An isoleucine on a helix of the minor tail protein from an unclassified Fromanvirus lay at the centre of this binding site, ringed by nonpolar side chains of the starting nanobody. The structures and binding effects described here all came from computational prediction, and none was measured.

Target sequence: MNPNDHYTFAIYYEAQQEIDGPWLPYISVCADLEEAQMVYAIAGPAFSQDPTIRNFVLVYSPKLNWQPYTG

Starting nanobody, numbered sequentially along the chain: QVQLVESGGGLVQAGGSLRLSCAASGRTLRRYVQGWFRQAPGKEREFVAVVSKGGRYTDYAHSVKGRFTISRDNAKNTVYLQMNSLKPEDTAVYYCAVVVLDDDGKLKLYWGQGTQVTVSS

Here is the predicted structure of the unmutated complex.
């Protein structure tokens, strides 16, 4: 089973613009699992050292299955 | 908008050393990390090493830890990979990579062209 046939992969993280500012959530969608894994490998632990970034994780969701609207 | 140029690859005997360089150019980046991946024939591209923008954080794949050292020269916008005690298993195309966290919250992955490293026995 190829996960890329069934799921969308992304990086979720939270960031503040300044220390002590509000934490805002972000989802950055990746092209496929392989890209998400490469992004996480290079950036996840490294960005954990940035005090303005937190909860940096690889996430997934089922692919959307758009259908024509017929009423 | 970010260009990465690798150099320093070549042919070397087992036990030898090579130093790879990755020069970055393009727009000024606020939040990013830079590193190296490699890809051997018939295999998936794999993580090798990473360094943070300030140079204070580094990490390595288990297979290269103790033999490879990543470093950064901020004045030259250049990242280096010093590869010592090379083994035939290290034979691969080595790719420089950067992950940029843009101000709009998107993460972007940029690749260099790759440089061949061949380790003969």

That isoleucine, target I42, was covered by binder V33, F37, V50 and V99. Nearby, binder L101 and L107 in CDR3 reached target Y13 on a strand, while binder R31 in CDR1 hydrogen-bonded to target T52 in a loop. Each variant was built on and compared with the best design so far, called the template.

Under V99Q+L107W, predicted binding was far worse. Binder V99 had rested against target V39, I42 and A43, and binder L107 against target I11, Y13, S28 and F56. The variant could not be placed on the target with confidence, so its contacts were unknown. A polar amide or a bulky indole may have fitted these surfaces poorly.

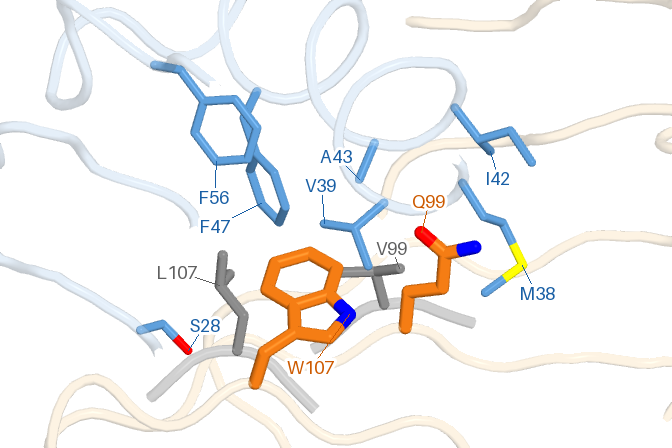
V99Q+L107W near target V39, I42, A43 and F56, with old side chains gray, new ones orange and target residues blue. Each close-up shows one of several predicted models, with close polar atoms joined by dashes; the discussion ignores those that don't recur across predictions.

Binding-wise, the Y32W+G54D variant was predicted to be improved, and it became the template. Binder position 32 only grazed target F47 before and after, and position 54 stayed off the target. Elsewhere, binder R31 gained contact with target F47 and I53, while binder L107 left target S28. Any benefit was probably indirect and could not be assigned to either change.

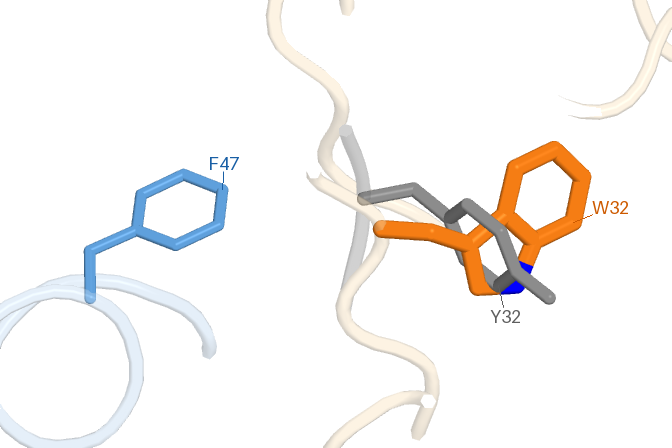
Y32W beside target F47.

With R31I+L101V in place, the binder was predicted to underperform the template. Binder R31 had hydrogen-bonded to target T52 and the Q16 backbone and leaned on target F47 and I53. Isoleucine, which has no polar tip, kept none of this. Binder L101 had met target Y13, F47 and I53, whereas valine only brushed Y13, and the whole binder shifted.

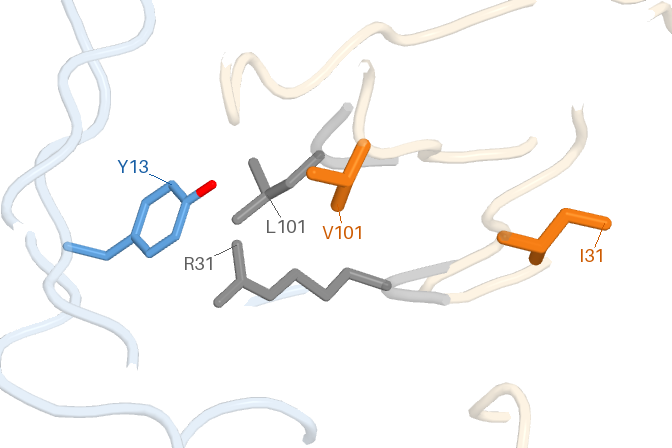
R31I+L101V near target Y13, with the old binder laid onto the new pose.

Under W32L, computed binding was worse. Leucine skimmed target F47 much as tryptophan had, so direct contact did not explain the result. Farther away, backbone hydrogen bonds from binder D104 to target Y26 and from binder L107 to target Y13 disappeared. The large ring may have helped position the binder's loops.

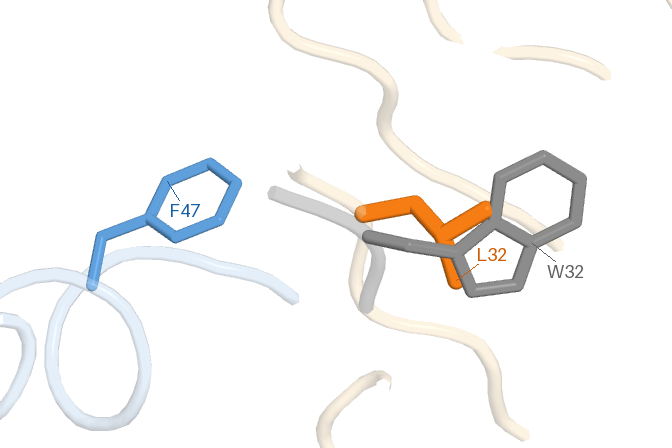
W32L beside target F47.

The R31N+Y57I variant was strongly impaired in predicted binding. Asparagine at binder position 31 lost the hydrogen bonds to target Q16 and T52 and only lightly touched target F47 and D50, perhaps because it lacked arginine's reach. Isoleucine at binder position 57 kept the tyrosine's contacts with target P45, A46 and Q49, although that did not show the change to be harmless.

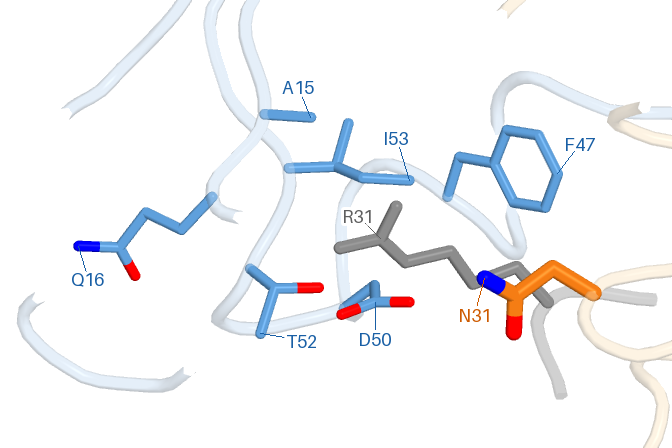
R31N among target Q16, F47, D50, T52 and I53.

With L107D+L109V in place, the modelled binder fell far short of the template. Binder L107 had lain against target I11, Y13, V39 and F56, with its backbone bonded to Y13. Aspartate lost all of this, consistent with the cost of putting a charge on a nonpolar patch. Binder position 109 moved from target E35 and V39 to M38 as the pose shifted.

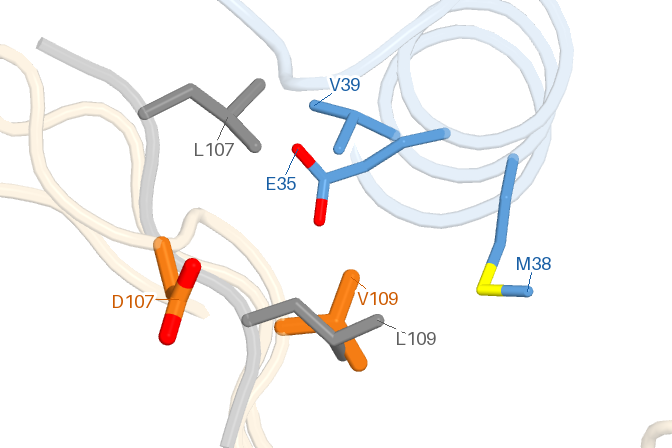
L107D+L109V near target E35, M38 and V39, with the old binder laid onto the new pose.

Under G35D+V99A, binding was expected to be much worse. Binder G35 had made no lasting contact, and the aspartate pressed a carboxylate against nonpolar target I42. At binder position 99, alanine gave up target V39 and only grazed I42, A43 and F47. Either burying a charge or thinning the hydrophobic core could have been costly.

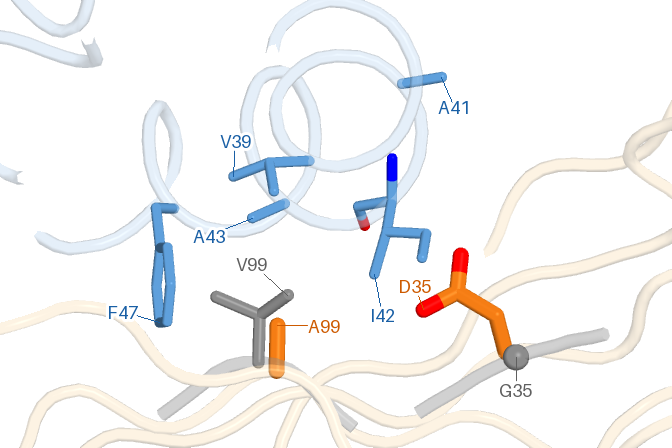
G35D+V99A near target V39, I42, A43 and F47.

For T28I+L101V, predicted binding improved, and this variant became the template, retaining Y32W+G54D. Binder position 28 stayed clear of the target. This time V101 kept the leucine's contacts with target Y13, F47 and I53, and binder R31 added contact with target D50. The contacts did not reveal which change helped, but valine's fit here suggested that losing R31 had been the main trouble in R31I+L101V.

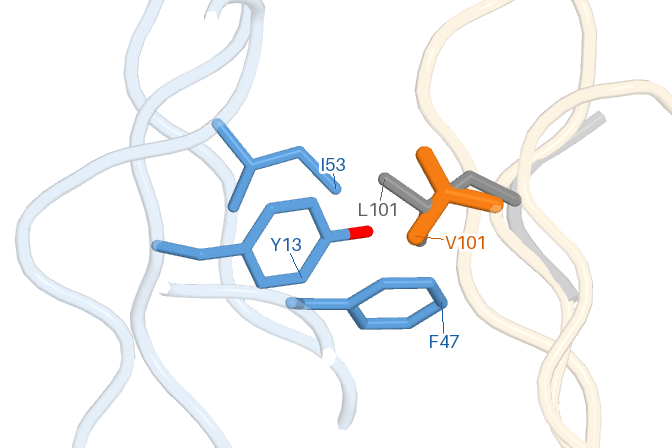
L101V among target Y13, F47 and I53.

With D102H+D103S in place, the binder was predicted to do worse than the template. Binder D102 had brushed target Q17, and the backbone of binder D103 had hydrogen-bonded to it. Neither replacement stayed in contact, and binder V101 lost target Y13 and I53. Because aspartates often stabilize turns, the changes may have altered the shape of CDR3.

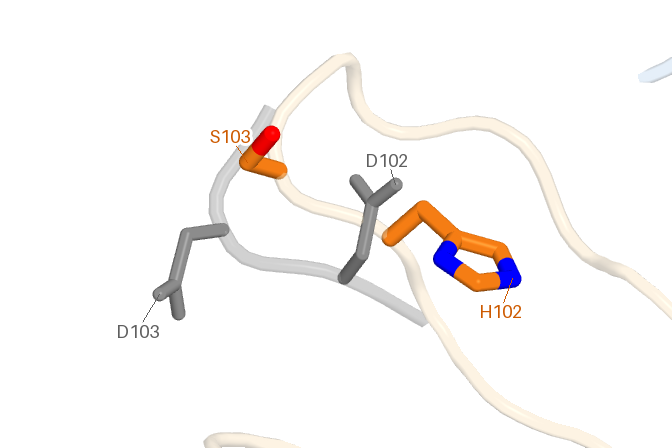
D102H+D103S, with the old binder laid onto the new pose and no target residue close enough to draw.

Under Y57V, modelled binding was worse. Binder Y57 had covered target P45 and A46, and valine touched both as well as Q49, so no lost contact explained the result. A flat aromatic ring may cover proline better than a branched aliphatic group does, which would also fit the earlier variant containing Y57I.

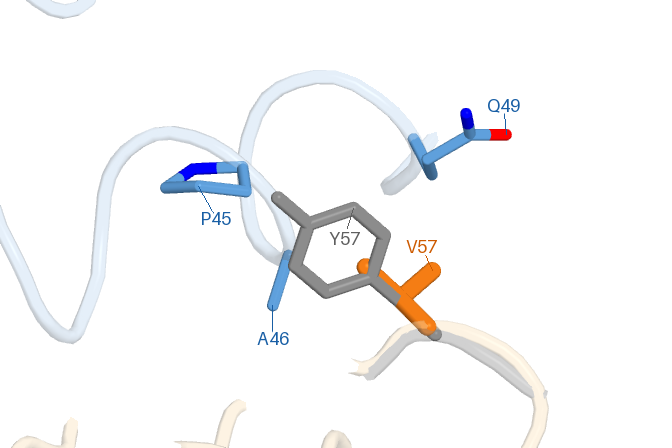
Y57V beside target P45, A46 and Q49.

In predicted binding, the V101Y+D103K variant was greatly impaired. Tyrosine at binder position 101 kept target Y13 and gained a hydrogen bond to target Y26, but abandoned target F47 and I53. Lysine at binder position 103 lost the backbone bond to target Q17. The ring may have been too large for valine's niche, though the charge reversal could also have contributed.

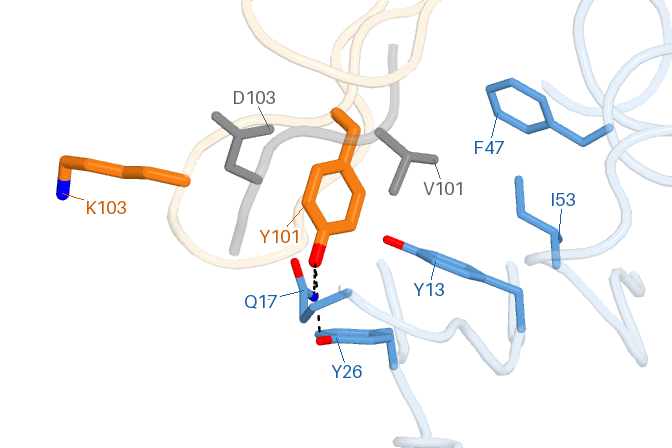
V101Y+D103K near target Y13, Q17, Y26, F47 and I53.

With K53S in place, the binder was expected to roughly match the template, which was kept. Neither side chain at this CDR2 position engaged the target, so its charge and length seemed to matter little. Binder R45 and F47 lost their respective contacts with target M38 and A41 at no evident cost.

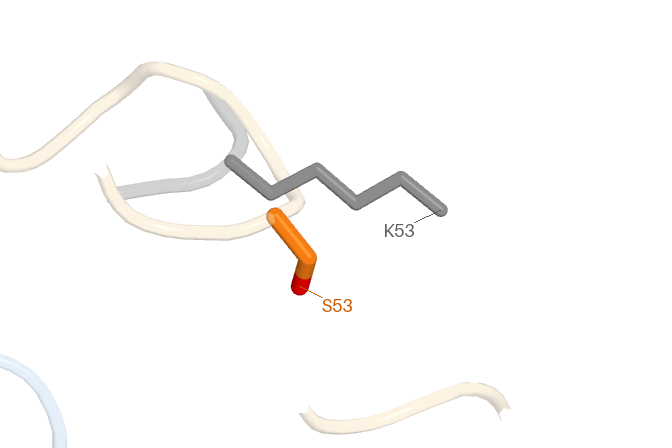
K53S, with no target residue close enough to draw.

Under V99S+V101W, computed binding was far worse. Serine at binder position 99 only skimmed target V39, I42 and A43, which valine had covered. Tryptophan at binder position 101 hydrogen-bonded to target Y13 and reached target A15 and Y26 but, like tyrosine, left target F47 and I53. The CDR3 backbone bonds from binder D103 and L107 were lost too, suggesting a disturbed loop.

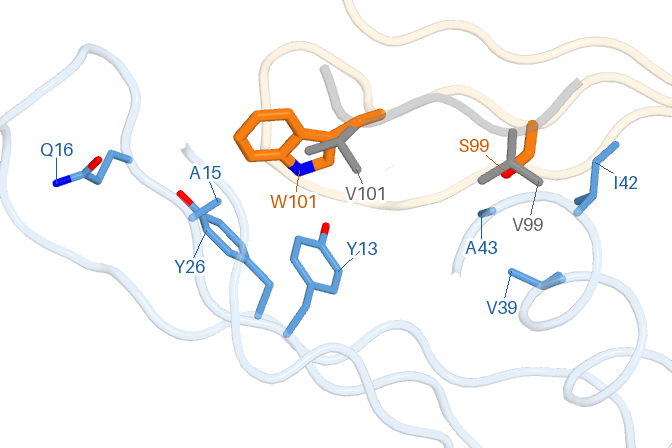
V99S+V101W near target Y13, A15, Y26, V39, I42 and A43.

The V99W variant was impaired, according to the binding prediction. Tryptophan kept valine's contacts with target V39, I42 and A43 and added M38 and F47. However, binder V33 lost target I42 and binder R45 lost target M38. The indole probably crowded its neighbours, so touching more of the target did not mean fitting it better.

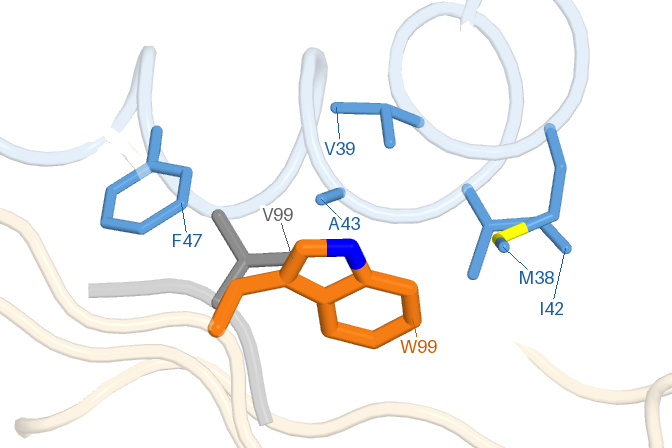
V99W against target M38, V39, I42, A43 and F47.

With R30S+W32H in place, predicted binding fell below that of the template. Binder R30 had formed a salt bridge with target D50, which the short, neutral serine could not replace. Histidine at binder position 32 grazed target F47 as before. The lost charge pair was a plausible cause, but W32L had shown that replacing the tryptophan could be costly by itself.

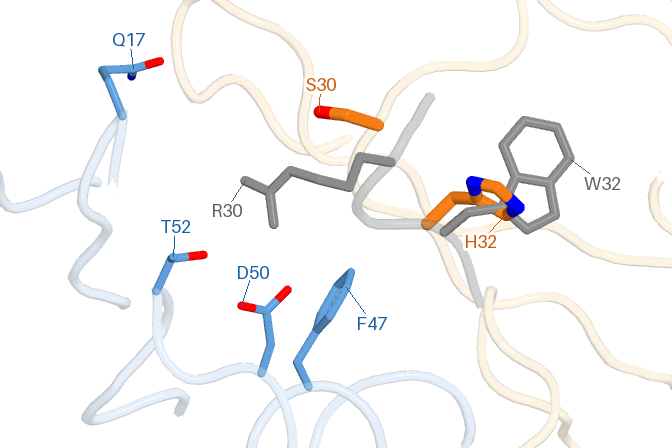
R30S+W32H near target Q17, F47, D50 and T52.

Under G105S, predicted binding was better, and the change was kept. Binder position 105 retained its backbone hydrogen bond to target Y13, and serine added contact with target Y26, although binder V101 lost Y13. The small side chain may have filled a gap beside the strand or made the loop less flexible than glycine had.

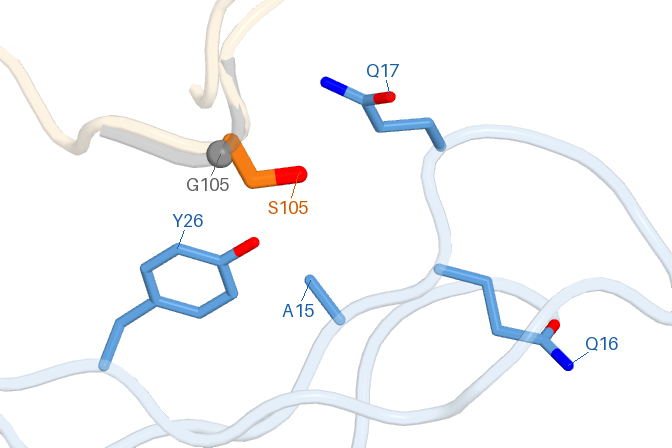
G105S near target A15, Q16, Q17 and Y26.

This variant was the best overall, carrying T28I+Y32W+G54D+L101V+G105S. It had a confidently modelled interface and was predicted to bind far better than the starting nanobody.

Final sequence: QVQLVESGGGLVQAGGSLRLSCAASGRILRRWVQGWFRQAPGKEREFVAVVSKDGRYTDYAHSVKGRFTISRDNAKNTVYLQMNSLKPEDTAVYYCAVVVVDDDSKLKLYWGQGTQVTVSS

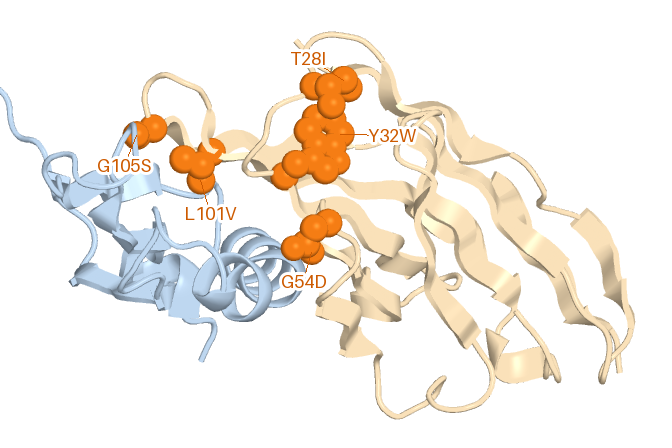
The final complex, with the target pale blue, the binder pale orange and side chains that differ from the start as orange spheres.

Against this target, the predictions favored a close-fitting nonpolar cover over the helix around I42, formed by binder V33, F37, V50 and V99, with binder L109 and W111 alongside. They favored valine at binder position 99, a modest aliphatic side chain at 101 facing target F47 and I53, and leucine at 107 on target I11, Y13, V39 and F56. Around this core, the preferred binder had R30 and R31 reaching target D50 and T52, aromatic W32 and Y57, and a CDR3 with D102, D103 and S105 whose backbone bonded to target Q17 and Y13.

The predictions argued against large rings at binder positions 99 and 101, small or polar residues at 99, charges at 35 or 107, and shorter replacements for the two CDR1 arginines. Most of those warnings came from paired changes, so they are less certain than the preferences for W32, Y57, V99 and S105, each of which was tested by a single change.